Biochemist: The nanobody covers a helical surface on an antibiotic biosynthesis monooxygenase from Xanthomonadaceae.

The target sequence is: MKLDDWFGGANIVEARAKIVAILTAKPGQARALEELLRGMVAPSRAEPGNLRWDIWQDSAEPGRFVLDELYRDQAAVAAHRGTAHFQHYLAVIDTLAQRQAHVVLPFVVADLVPAPSTREPKPGDAT

The starting nanobody is: DVQLVESGGGLVQPGGSLRLSCAASESISSINLLAWYRQGPGEQRELVAVIFRSGITAYADSVKGRFTISRDNAKNMVYLLMSNLRPEDTAVYYCNRDLDSPWGQGTQVTVSS

A model of the two together, with the target as the first chain:
Amino acid sequence: MKLDDWFGGANIVEARAKIVAILTAKPGQARALEELLRGMVAPSRAEPGNLRWDIWQDSAEPGRFVLDELYRDQAAVAAHRGTAHFQHYLAVIDTLAQRQAHVVLPFVVADLVPAPSTREPKPGDAT
Amino acid sequence: DVQLVESGGGLVQPGGSLRLSCAASESISSINLLAWYRQGPGEQRELVAVIFRSGITAYADSVKGRFTISRDNAKNMVYLLMSNLRPEDTAVYYCNRDLDSPWGQGTQVTVSS
Repeated sequence: MKLDDWFGGANIVEARAKIVAILTAKPGQARALEELLRGMVAPSRAEPGNLRWDIWQDSAEPGRFVLDELYRDQAAVAAHRGTAHFQHYLAVIDTLAQRQAHVVLPFVVADLVPAPSTREPKPGDAT
Repeated sequence: DVQLVESGGGLVQPGGSLRLSCAASESISSINLLAWYRQGPGEQRELVAVIFRSGITAYADSVKGRFTISRDNAKNMVYLLMSNLRPEDTAVYYCNRDLDSPWGQGTQVTVSS
């Protein structure tokens, strides 16, 4: 019996990976940080494995930004980290900001009412 | 490919000034980020200054107030005006762009002790 058969195909859903990065501009560097991050948008979104690359600004601290990045899988995260645009960003970012970044994976949350799967494919669901 | 060629280095006394130049082989007007880096003997290459297409600049703490980066898009030039030079500024200086640009040969700045 293969492992997939034993778990009922639970691994058929491809896992996603996110990067959550928090960037707090050093004094006087908020404008430069914004410019660096704006320059990352187009090349990051053009990566084949990137599904989202968005910039959020802290509502109370204008010099703090949060990057909301979503990738097809962890291999796509590794590919992102190998790009020229990421390496150049990495070479500059510590001059402009305090940086905290985390690669995060889906964490299964059990609701108080189990979410019964009605997402089984049906004829006509594929739009 | 865009090539970036550094020049203007030399020997200078402490407290002196130099202007480094970076000549691009093609238009730089669309390049978002241009930067100067330096590498001292036995050290890792470090960022010195950046200039964005918008004209916004930023500097490493060690050179802030002493160095000025500028760009001239019409002449395809990036400059680094260095003033009040110190022995610790001795390094090979390189300019680079924000994407897939190969490193040039650099230009040596030597500040005598």

What does that surface offer?

Structural biologist: One stretch of the target presents Arg31, Ala32, Glu35 and Leu36, facing the binder's CDR2. Another presents Ala84, His88, Val92 and Thr95, mainly facing CDR1, CDR3 and the framework. Numbering is sequential along each chain, with no antibody scheme. None of these binders has been made or assayed, so all structures and binding effects are predictions.

Biochemist: What does I56Y+Y59W+D100E do?

Structural biologist: This variant is predicted to bind far worse than the start. The binder's Ile56 rests against target Arg31, Ala32 and Glu35, its Tyr59 grazes Gln29 and Thr95, and its Asp100 meets Ala84. With all three enlarged, no reliable complex emerges, and no single edit can be blamed.

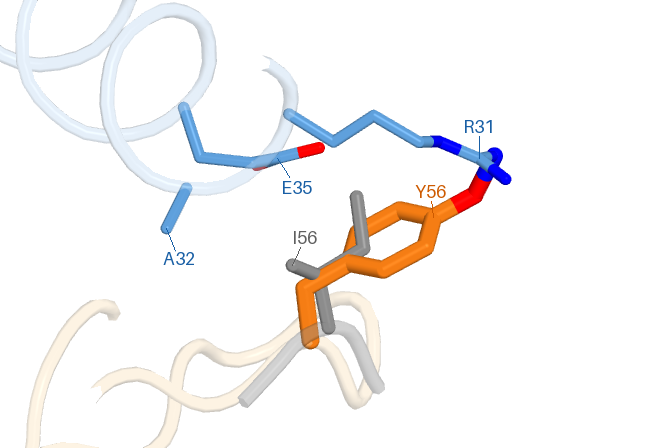
I56Y beside target Arg31, Ala32 and Glu35, with the old side chain gray, the new one orange and target residues blue. Throughout, dashed lines are the polar contacts of just the one model drawn; the text follows the consensus of the predictions, so the two can differ.

Biochemist: And L33A, in CDR1?

Structural biologist: It is predicted to bind much worse. Leu33 lies against the target's His88, and with alanine the binder has no dependable placement. A methyl group may be too little to support that ring.

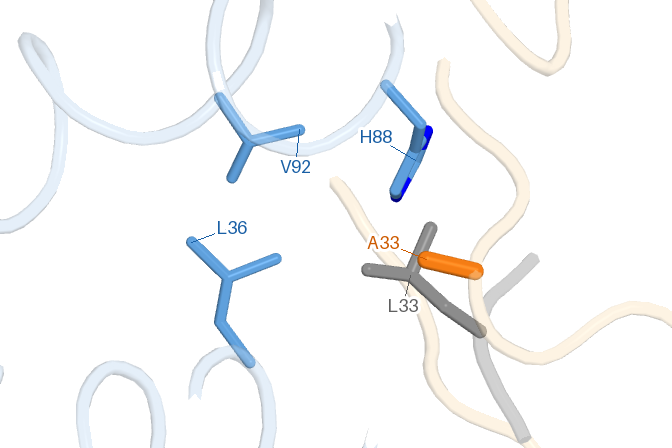
L33A with target Leu36, His88 and Val92.

Biochemist: What about L33A+F52Q+I56G?

Structural biologist: That is also predicted to bind far worse, with no settled pose. It strips nonpolar surface from three contacts, including the binder's Phe52 against target Ala32, Glu35 and Leu36. L33A alone could account for the result.

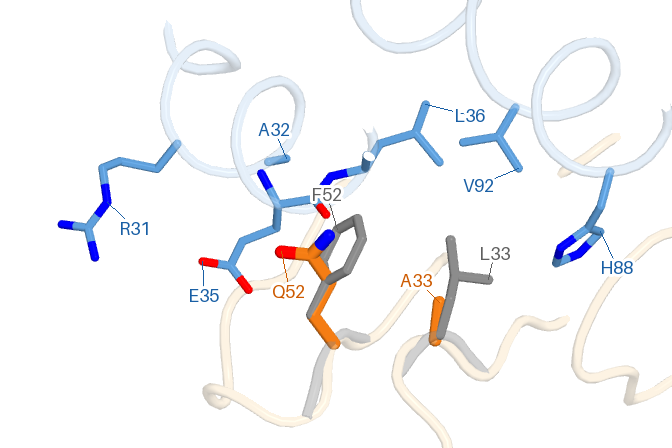
F52Q and L33A, overlaid on the earlier pose, near target Glu35, Leu36 and His88.

Biochemist: How does S54A in CDR2 fare?

Structural biologist: Predicted binding is far worse, and the docking becomes uncertain. Ser54 hydrogen-bonds to the target's Glu35. Alanine lacks only the hydroxyl, which suggests that this bond matters.

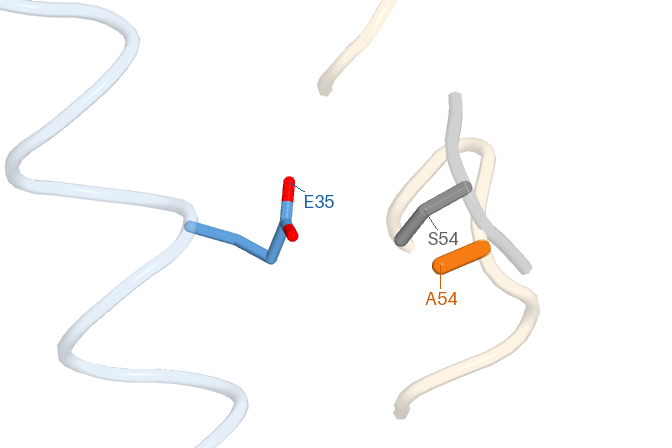
S54A beside target Glu35.

Biochemist: What does I56G do alone?

Structural biologist: It is predicted to bind much worse, without a trustworthy pose. Glycine removes the side chain that covers target Ala32 and reaches Arg31 and Glu35, and it may also loosen the loop.

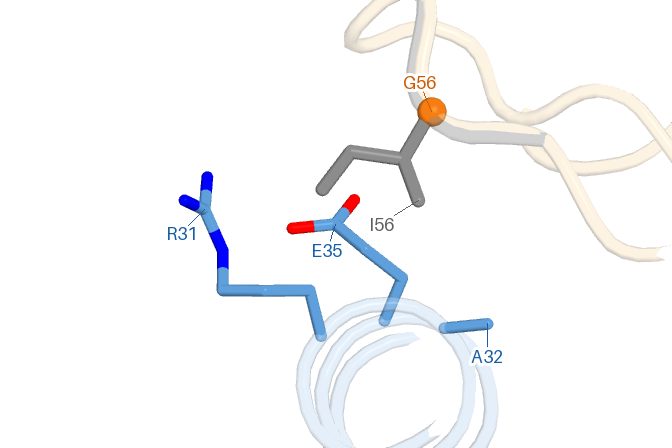
I56G, overlaid on the earlier pose, with target Arg31, Ala32 and Glu35.

Biochemist: And I56A?

Structural biologist: Again the variant is predicted to bind far worse, and its placement is unclear. Alanine is less flexible than glycine, so the missing bulk against the target helix is the likelier shared cause.

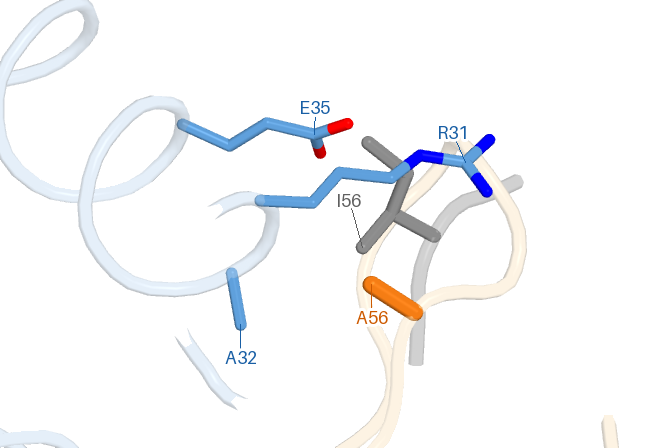
I56A facing target Arg31, Ala32 and Glu35.

Biochemist: What of I56P?

Structural biologist: It too is predicted to bind far worse, with no convincing complex. Proline is nonpolar, but its ring folds back onto the backbone and probably cannot match isoleucine's reach.

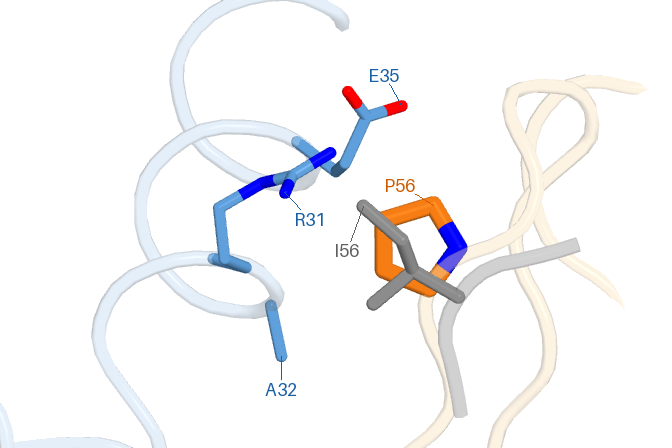
I56P, overlaid on the earlier pose, with target Arg31, Ala32 and Glu35.

Biochemist: What happens with D100N, in CDR3?

Structural biologist: It is predicted to bind about as well as the start, which remains the current lead. Asparagine sits against target Ala84 as aspartate does, so the charge seems unnecessary. Elsewhere, the binder's Val50 loses its close contact with target Val92.

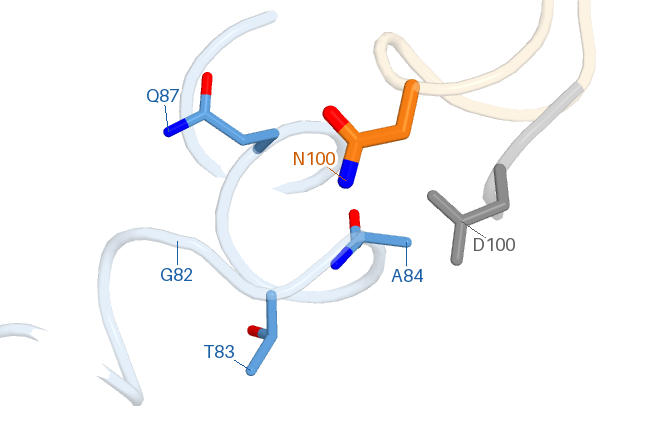
D100N, with the old binder overlaid on the new pose, near target Thr83, Ala84 and Gln87.

Biochemist: And N32A, in CDR1?

Structural biologist: The variant is predicted to bind much worse and finds no reliable pose. The binder's Asn32 only brushes target Glu35 and Gly39, which hardly explains so large an effect. Its amide may help shape the loop.

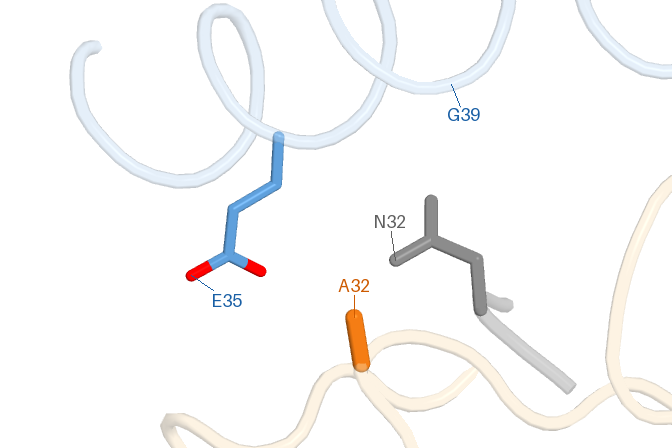
N32A near target Glu35 and Gly39.

Biochemist: How about F52P?

Structural biologist: Predicted binding is far worse, with the pose unresolved. Proline removes the broad ring lying across target Ala32, Glu35 and Leu36, and could distort CDR2 as well.

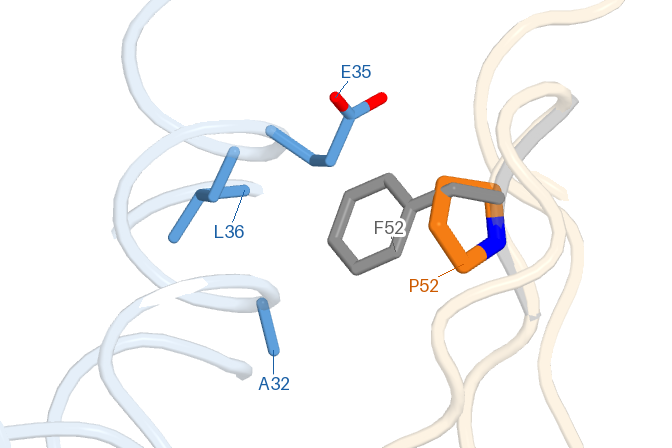
F52P, overlaid on the earlier pose, with target Ala32, Glu35 and Leu36.

Biochemist: What does S54K give?

Structural biologist: It is predicted to bind far worse, with no dependable docking. Lysine could in principle pair with the target's Glu35, but taken with the alanine result, this suggests the site needs a short hydrogen-bond donor.

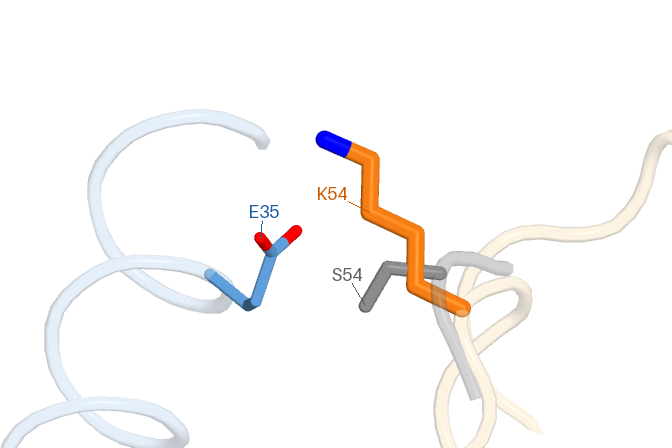
S54K beside target Glu35.

Biochemist: And L33T?

Structural biologist: This variant is predicted to bind far better and becomes the current lead. Threonine keeps the contact with target His88, although the backbone hydrogen bond from the binder's Arg97 to that histidine disappears. A compact branched side chain may retain support that alanine lacks, but the contacts don't explain the size of the gain.

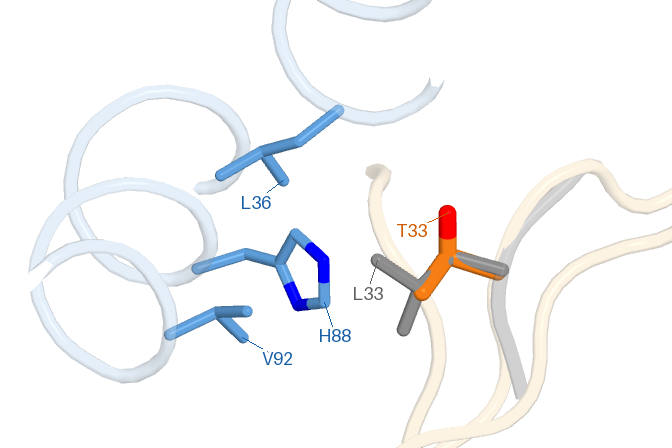
L33T with target Leu36, His88 and Val92.

Biochemist: What does D98G do on that background?

Structural biologist: It is predicted to bind much worse than the current lead, and the pose becomes unreliable. Here the binder's Asp98 leans on target His88. Glycine removes that side chain and may make CDR3 too flexible.

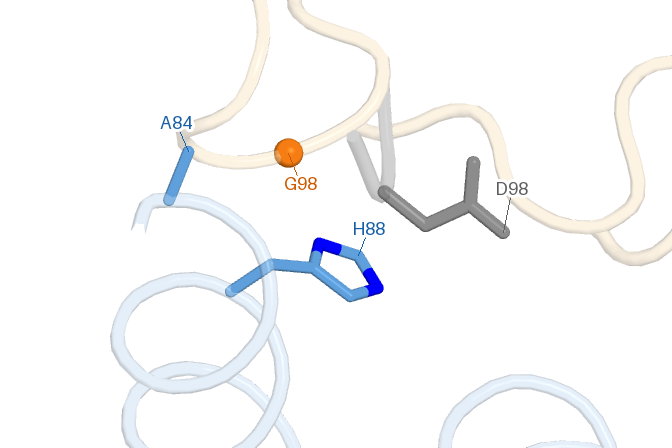
D98G, overlaid on the earlier pose, near target Ala84 and His88.

Biochemist: And R97T, next door?

Structural biologist: It is predicted to bind better, so the current lead now carries L33T+R97T. Both arginine and threonine only skim target His88. The binder's Ile56 regains contact with target Glu35, while its Leu99 leaves target Pro43. The benefit may come indirectly, from a change in how the binder sits.

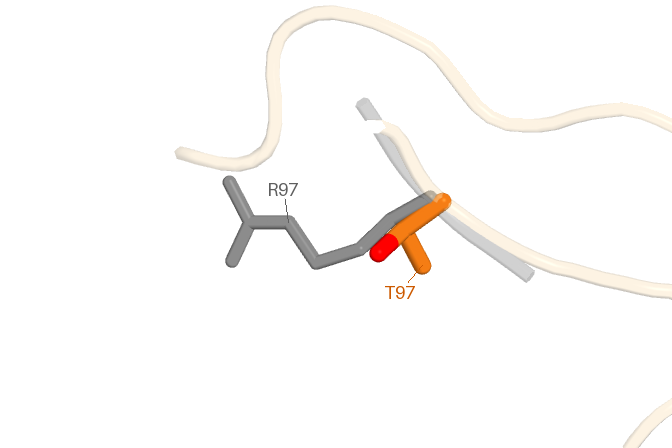
R97T, with no target residue close enough to be drawn.

Biochemist: What about T33L+T57W+Y59R?

Structural biologist: The combination is predicted to bind better, and all three edits enter the current lead. The restored Leu33 gives up threonine's contact with target His88 and lightly touches Leu36 and Val92. The binder's Trp57, like the threonine before it, has no consistent contact, and its Arg59 grazes target Gln29 as well as Thr95.

The larger rearrangement is around the target's His88. It loses a hydrogen bond from binder Tyr37 and contact with Asp98, but gains contact with Asn96 and hydrogen bonds to the backbone of Thr97 and Leu99. That may explain the gain, though no one edit can take the credit.

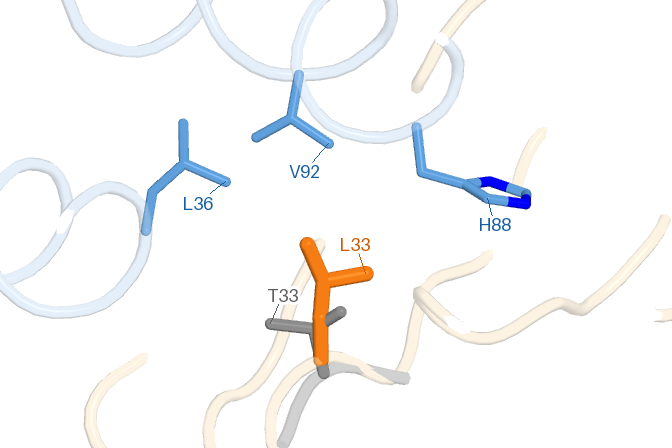
T33L with target Leu36, His88 and Val92.

Biochemist: How does V50I+R59K+L99Q compare?

Structural biologist: It is predicted to bind far worse than the current lead. The binder's Ile50 presses on target Val92 and Leu96, where valine only skims Val92, and Lys59 keeps arginine's light contacts. But Gln99 merely brushes target Ala84, and His88 loses both the backbone bond from position 99 and its contact with binder Asn96. Those losses may outweigh the extra packing, whichever edit causes them.

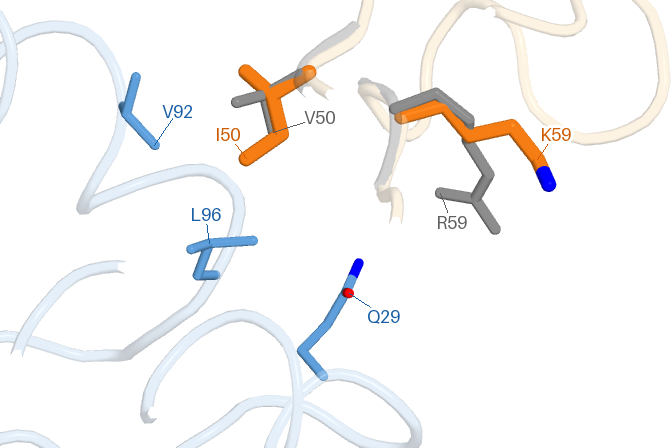
V50I and R59K near target Gln29, Val92 and Leu96.

Biochemist: And N32R+S54R+N96L?

Structural biologist: Predicted binding is much worse, with no credible pose. In the current lead, the binder's Asn32 hydrogen-bonds to the backbone of target Glu35, its Ser54 also bonds to Glu35, and its Asn96 meets His88. The arginines may be too long for these close contacts, but the three effects can't be separated.

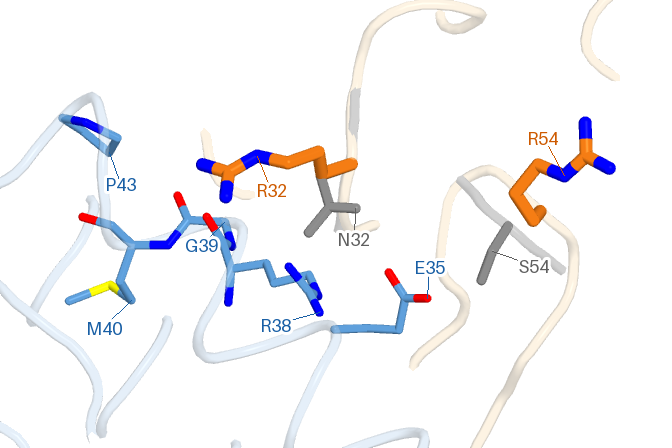
N32R and S54R, overlaid on the earlier pose, near target Glu35, Arg38 and Gly39.

Biochemist: What does V50Q+I56Y+L99S do?

Structural biologist: It is predicted to bind far worse, and its placement is uncertain. It puts a polar amide near target Val92, replaces the isoleucine over Ala32 with a large ring, and shrinks the residue whose backbone bonds to His88. Tyrosine at binder position 56 appears only alongside other edits, so its own effect is unknown.

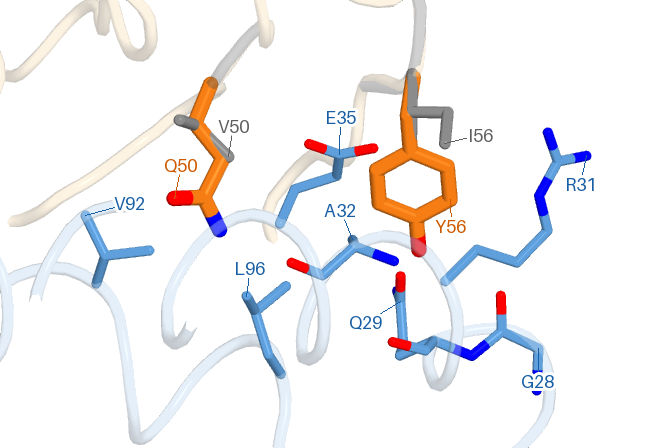
I56Y and V50Q, overlaid on the earlier pose, near target Ala32, Glu35 and Val92.

Biochemist: Which design comes out best overall?

Structural biologist: The one carrying T57W+Y59R+R97T, with position 33 back to leucine. It is predicted to bind far better than the start, and its interface is modelled with confidence.

Its sequence is: DVQLVESGGGLVQPGGSLRLSCAASESISSINLLAWYRQGPGEQRELVAVIFRSGIWARADSVKGRFTISRDNAKNMVYLLMSNLRPEDTAVYYCNTDLDSPWGQGTQVTVSS

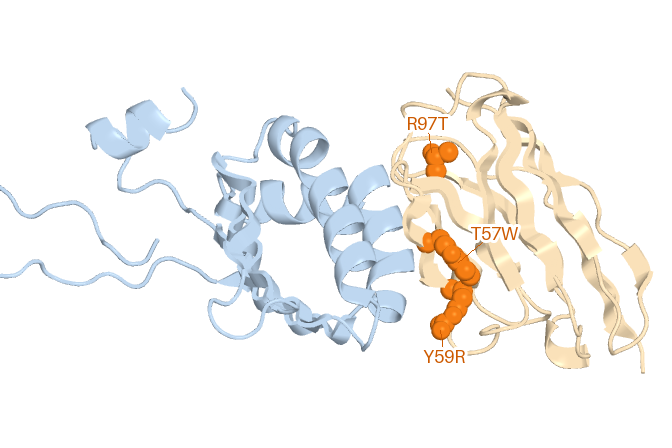
The whole final complex, with the target pale blue, the binder pale orange and side chains that differ from the start as orange spheres.

Biochemist: So what does this target want from a binder?

Structural biologist: Around the target's Ala32, Glu35 and Leu36, the predictions favor substantial nonpolar side chains, namely binder Phe52 and Ile56, together with short polar partners for Glu35, namely Asn32 and Ser54. At the target's His88, they favor a CDR3 that offers Asn96 for contact and the backbone of Thr97 and Leu99 for hydrogen bonds, with threonine preferred to arginine at 97. Framework Leu47 covers target Val92 and Thr95, though it is never varied, and either aspartate or asparagine at binder position 100 suits Ala84.

Binder position 33 takes threonine or leucine, depending on the background. The predictions argue against alanine at 32 or 33, alanine or lysine at 54, proline at 52, glycine, alanine or proline at 56, and glycine at 98.